Researcher: The target is glycerol-3-phosphate dehydrogenase [NAD(P)+] (gpsA) from Methanothermobacter thermautotrophicus.

Target sequence: MMVTVIGAGSFGTAIAQVLSWNAEMVRLMARRSEVVENINRTRENSAYHPGVKLRDNIEATLMDGSVLEESEYVFMAVPSGNLRSIVRSMNSSLEDKKIVSCIKGIEHPGLKTMSSVIREETGSRTVFSISGPNFADELIRGMTSGITVGASTRYAREIAGLLKSPRIILDHSENVEGVEFCGILKNVYAVAMGILDGQITGENHRHSLLTLCFREMNLILNEMGYGELHDRFCGFGDFLLTSTTDKSRNRTLGLMLGKKMRLSEDSTITIESLRSIRAIRELTEGLELPVLEMVYQTMQEPENVNLYIREFQERISRPEF

Starting minibinder: SEKEKIVEEFQKRNEEARKLLEEAAETGDREQAEELIEEAWEIAREARDYAEELGDPKLERMAWWMEEEIAWTHFEIAEEFGDKRQARKSWRIFYRAWRQIEKLF

Backbone model:
């Protein structure tokens, strides 16, 4: 089976390497010719994964819809902000493909999931998702990783066959958009844990706050109709990874806020977090979400983080029984 | 009513700005992208003037959303072309707009 991955960034290259063990050929589309040449000539994507050799059955190309003719499955790993334009430029070439989104983002202001954007532009009804606790550097090196497949059972089995490895653990949900939404939610709560970690030092306290963050995440999932995803890799697994490790960019952003450090004025992760938190707040209007409110207030007025943490602590200290 | 007519015109201008931003992201030509972004800013300035004149918080919020989206698009274009000065400028505009929206909500 021929497979194409669109997007040769950190995750796109990692997922191409995973797919290369099961696919006859993997085509990896990149925006820049120097990335294409680096991969094809040297078997590396040095900009994203220095020192990692890619398998010989990965072939890099520039963005060109004609390359898709032989592929049944297309994996989307481009930045969320670029997705609509890329899909539009390849519209007719994507119409009959089985498309798997790997993107953890939402289109704003319409608040559309990536699978929703793909369906709108292509008319395709075979649009799926994957998400989980998958740092790209571990995934590409063959370290054990869990992945949730968001697809109907028939297509989930096909996707599982493409991802199959002794080092890949899979679970499944038919709720394609739910899997995507888990990936968006966990990033906001990773920022929350970072803020709290910046001012809280006890492990009992830290793990109690992890519990409250996860409960709040579950309230949102339940309200959206995605409640069954809480114990999937895309749910609890990805939340735990991103909220507890130093490798998490969102937790690191939160930590800087909690320590009252100055925001970097060219930080892409900061802009992504600001867009995500606003999107989630809009989707959850009417819910009482103390953690989300604390994050929101802190990002709006970082100099007042001590006040917002104090108000949050007071609110959660009141028994509700 | 006159208020409904103003809201419809506001939404039309917002949609026009969105289309300009999509073209700016798709073109790959730096100068054309900058021209499209500037045209979108003209629309956003007009929208903000209308919202301020009316004093309607919902319209003011919509006007700030338009400015935020333009700044986001411009930031991404600046990053694509390695224009660090413009990227920082767009980042500041984005964050200011983001904060203003939240004051109105």

Modeller: All structures and outcomes here are a model's predictions, plausible but not confirmed by measurement.

Researcher: The first round changes the binder's glutamate 76 to leucine, glutamate 79 to methionine and tryptophan 91 to histidine. The glutamates only graze the target's Asn82 and Thr268, respectively. Trp91 lies against the Leu263 to Asp266 loop, Thr270 and Ile271, and hydrogen-bonds to the Ser267 backbone. What happens?

Modeller: The variant ranks far worse, with no reliable placement on the target, so the start remains the baseline. Histidine may be too small to cover that loop, though the three replacements cannot be judged separately.

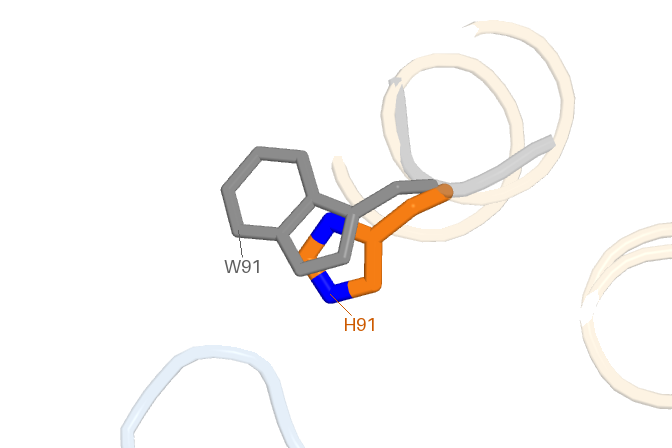
Tryptophan 91 to histidine in overlay; close-ups show the old side chain in gray, the new one in orange and any target residues in blue. These views use one predicted model apiece and draw its polar contacts as dashes; the discussion ignores those that don't recur across predictions.

Researcher: What about phenylalanine 75 to asparagine, tryptophan 91 to methionine and tryptophan 98 to serine? Phe75 rests on the target's Asp266, Thr268 and Ile271, sharing Trp91's patch, while Trp98 meets Leu274, Tyr296, Met299 and Gln300.

Modeller: Computed binding goes down sharply, and the baseline stays. The model finds no convincing complex, probably because so much aromatic surface disappears at once.

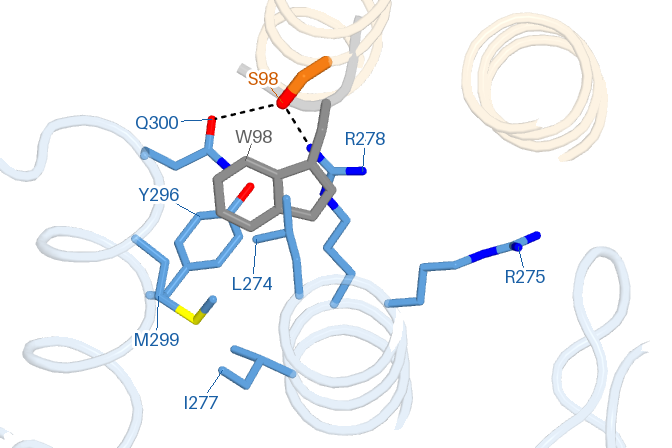
Tryptophan 98 to serine, with target residues including Leu274, Tyr296, Met299 and Gln300.

Researcher: Next come glutamate 79 to lysine, glutamate 102 to arginine and phenylalanine 105 to glutamate. Glu79 skims the target's Thr268. Glu102 forms a salt bridge with Arg281 and contacts Tyr296 and Gln300, and Phe105 leans on Arg281.

Modeller: This ranks better and becomes the baseline. Lys79 hydrogen-bonds to the target's Asp266 backbone, Arg102 pairs with Glu293, and Glu105 takes over the bridge to Arg281. The new pairings plausibly outweigh the repulsion between Arg102 and Arg281, but the credit belongs to the set.

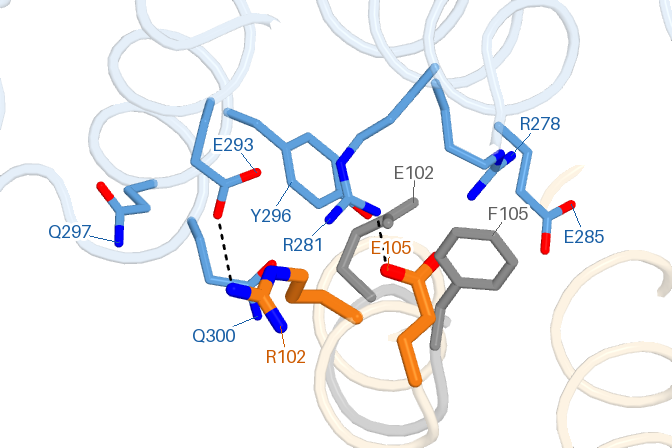
Glutamate 102 to arginine and phenylalanine 105 to glutamate, with target residues including Arg281, Glu293 and Tyr296.

Researcher: Suppose phenylalanine 75 goes to alanine and glutamate 105 back to phenylalanine. The former covers the target's Asp266, Thr268 and Ile271, and the latter pairs with Arg281.

Modeller: That design is far less likely to bind, by the model, and is dropped. It has no dependable pose. Alanine's methyl group probably cannot replace the ring, and phenylalanine cannot form a salt bridge, so either change could contribute.

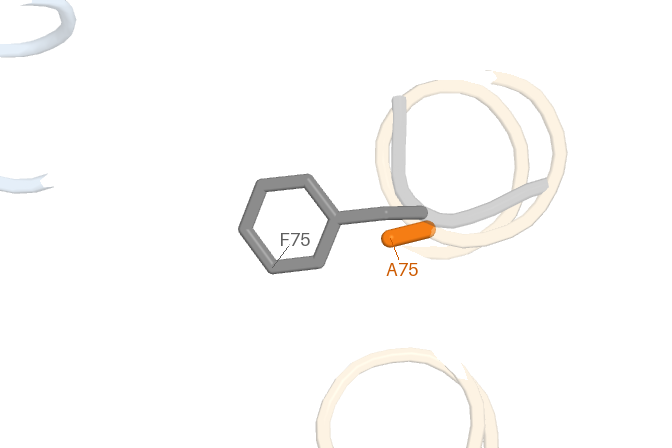
Phenylalanine 75 to alanine, with the old binder laid over the new pose.

Researcher: And tyrosine 95 to threonine, again with glutamate 105 to phenylalanine? Tyr95 touches the target's Leu274 and hydrogen-bonds to the backbone of Met299 and Gln300.

Modeller: It ranks far worse than the baseline, which stands. The binder's position becomes uncertain. Threonine has a hydroxyl but probably lacks the reach, although its effect is entangled with the loss of Glu105.

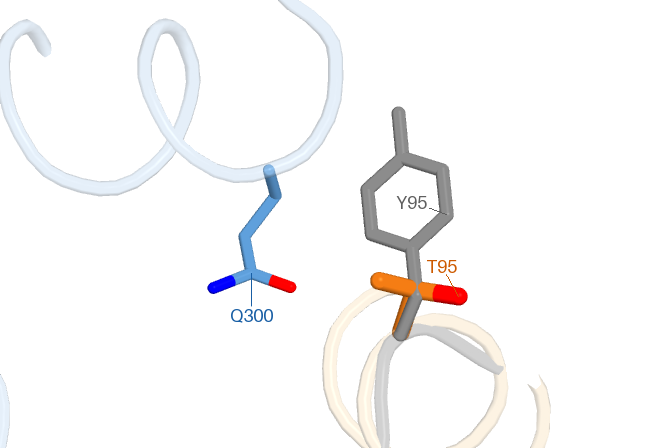
Tyrosine 95 to threonine in overlay, with the target's Gln300.

Researcher: How does asparagine 14 to phenylalanine fare? Asn14 just brushes the target's Pro109.

Modeller: Computed binding is essentially unchanged, so Asn14 stays. Phe14 makes no lasting target contact, which suggests the ring adds little here. Elsewhere, the binder's Arg88 trades the target's Glu265 for Asp266.

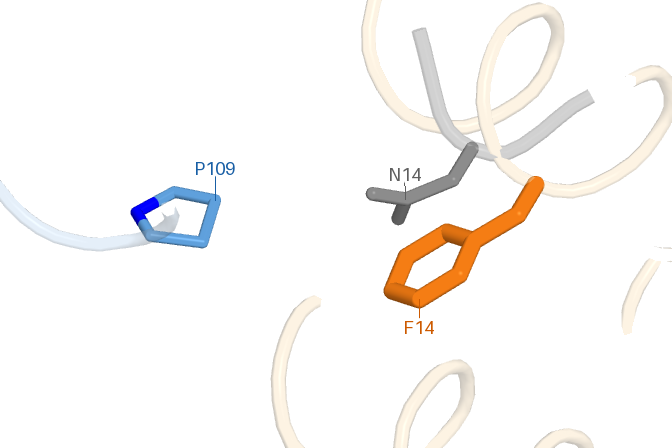
Asparagine 14 to phenylalanine, with the target's Pro109.

Researcher: Then there is arginine 92 to histidine. Arg92 lies along the target's Glu265 and forms a salt bridge with it.

Modeller: It ranks slightly worse and is not kept. His92 still touches Glu265, now with a hydrogen bond. Exchanging a charged partner for a mostly neutral one could explain the small cost.

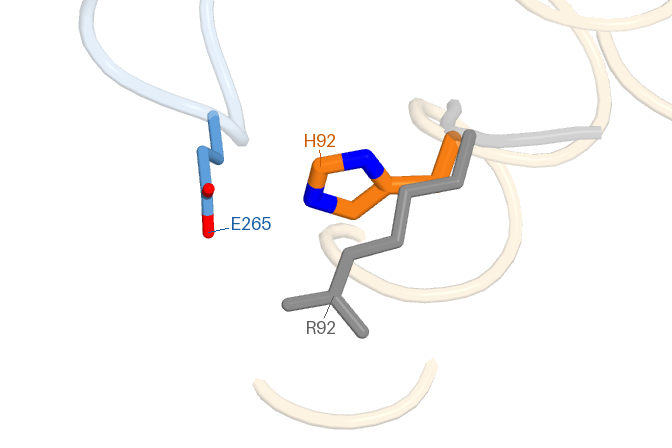
Arginine 92 to histidine, with the target's Glu265.

Researcher: Back in the first helix, at the fringe of the target's Pro109, what does asparagine 14 to methionine do?

Modeller: Computed binding goes up, and Met14 joins the baseline. It hardly touches Pro109 either, so its own contacts do not explain the gain. The binder's Trp65 now meets the target's Leu111 and Arg278, and its Glu26 hydrogen-bonds to Ser85, so the effect may be indirect.

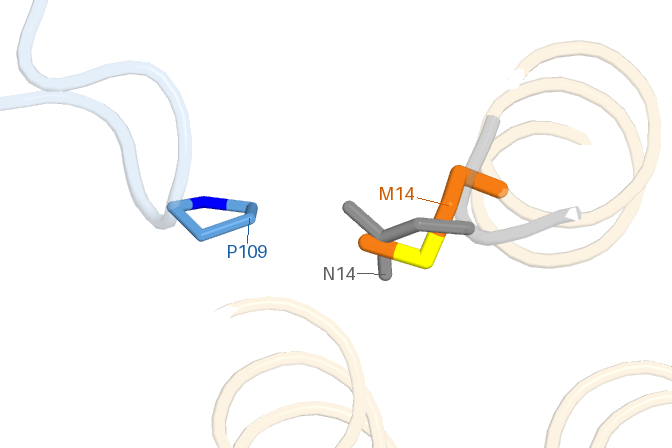
Asparagine 14 to methionine, with the target's Pro109.

Researcher: This round changes only tryptophan 91 to asparagine. In the baseline, Trp91 spans the target's Glu265, Asp266, Thr270 and Ile271 and bonds to the Ser267 backbone.

Modeller: The design ranks far worse, so Trp91 is retained. Asn91 touches Ile271 and hydrogen-bonds to the Glu265 backbone, but covers much less, and neighbouring binder residue Arg92 loses its salt bridge. This site seems to need a broad ring, consistent with the earlier histidine and methionine variants.

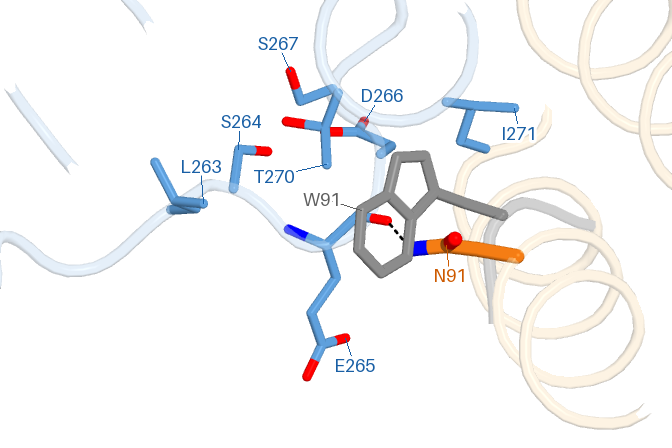
Tryptophan 91 to asparagine, with the target's Leu263 to Ser267 loop, Thr270 and Ile271.

Researcher: What of tryptophan 98 to phenylalanine? Trp98 sits among the target's Leu274, Ile277, Arg278, Tyr296, Met299 and Gln300, with a hydrogen bond to the Leu274 backbone.

Modeller: The two rank about level, and the baseline keeps tryptophan. Phe98 reaches the same residues without the bond to Leu274. Filling this partly hydrophobic site appears to matter more than that bond.

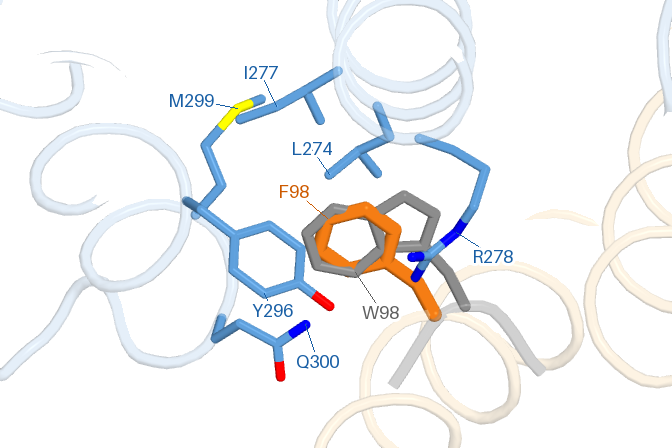
Tryptophan 98 to phenylalanine, with target residues including Leu274, Ile277, Tyr296 and Met299.

Researcher: And glutamate 68 to glycine? Glu68, in the third helix, makes a salt bridge with the target's Arg278.

Modeller: By the model, binding becomes far less likely, and Glu68 stays. No trustworthy pose emerges. Glycine both removes the charge and tends to destabilize helices, and this round cannot tell those effects apart.

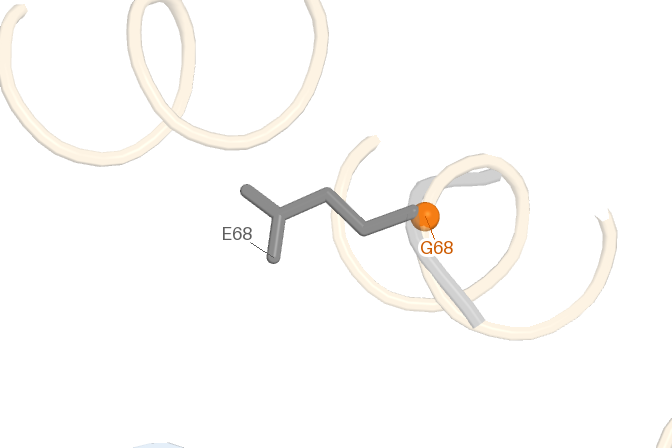
Glutamate 68 to glycine, with the old binder laid over the new pose.

Researcher: One helical turn along is tryptophan 72 to phenylalanine. Trp72 presses against the target's Ile271, Glu272 and Arg275. How does that compare?

Modeller: It ranks better and is carried forward. Phe72 keeps Ile271 and Arg275 but leaves Glu272. The binder's Glu22 gains a bridge to the target's Arg84, while its Met62 and Trp65 reach Pro109 and Gly110, respectively. The smaller ring may let the helices settle more closely.

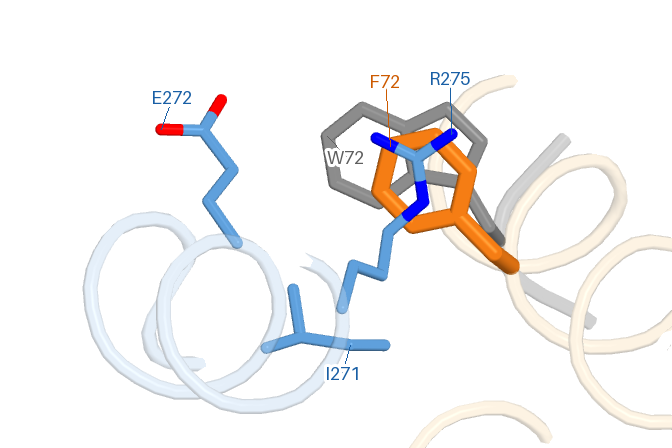
Tryptophan 72 to phenylalanine, with the target's Ile271, Glu272 and Arg275.

Researcher: What about phenylalanine 75 to asparagine by itself? Phe75 still sits on the target's Asp266, Thr268 and Ile271.

Modeller: Computed binding goes down steeply, leaving the baseline as it is. Asn75 holds only Ile271. A short polar side chain apparently cannot cover this patch, which also fits both earlier variants lacking the ring.

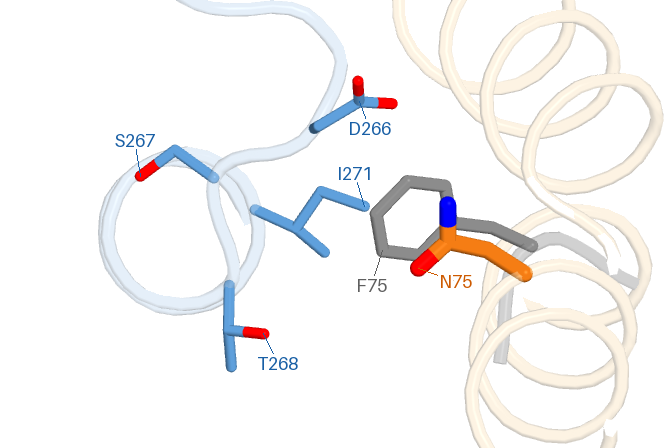
Phenylalanine 75 to asparagine, with the target's Asp266, Ser267, Thr268 and Ile271.

Researcher: And glutamate 26 to tryptophan? Glu26 touches the target's Ser85 and hydrogen-bonds to it.

Modeller: That ranks worse and is set aside. Trp26 lies against Ser85 and Ile86, and its backbone bonds to the target's Arg31. However, the Ser85 hydrogen bond goes, and the binder's Arg61 and Met62 lose the target's Glu285 and Pro109, respectively. The added bulk may nudge the binder away from those partners.

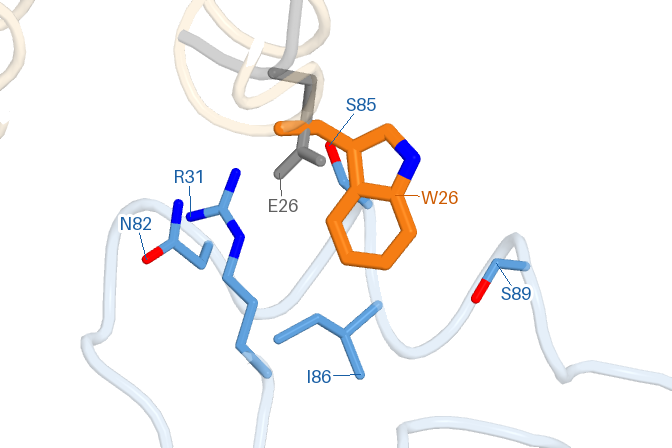
Glutamate 26 to tryptophan, with target residues including Arg31, Ser85 and Ile86.

Researcher: Which design comes out best overall?

Modeller: The one carrying Met14, Phe72, Lys79, Arg102 and Glu105. It ranks far better than the start and has a confidently predicted interface.

Its sequence: SEKEKIVEEFQKRMEEARKLLEEAAETGDREQAEELIEEAWEIAREARDYAEELGDPKLERMAWWMEEEIAFTHFEIAKEFGDKRQARKSWRIFYRAWRQIRKLE

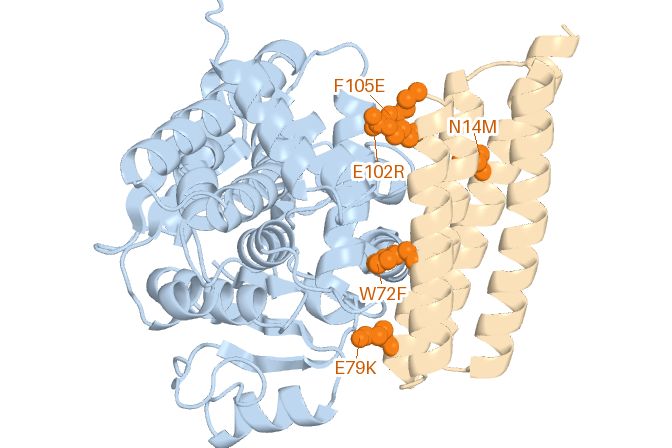
The final complex, with the target in pale blue, the binder in pale orange and side chains that differ from the start as orange spheres.

Researcher: So what does this target want from a binder?

Modeller: The predictions favor aromatic side chains from the binder's third and fourth helices, gathered around the target's Ile271 and Leu274. Phe75 and Trp91 have the clearest support. Position 72 prefers phenylalanine to tryptophan, while 98 accepts either. Tyr95 may matter too, though it is never changed alone.

Around that core, they favor complementary charges: the binder's Glu68 against the target's Arg278, Arg92 against Glu265, and the set of Lys79, Arg102 and Glu105 facing Asp266, Glu293 and Arg281. Methionine is preferred at 14, perhaps for indirect reasons. They argue against small or polar side chains at 75 and 91, glycine at 68 and tryptophan at 26.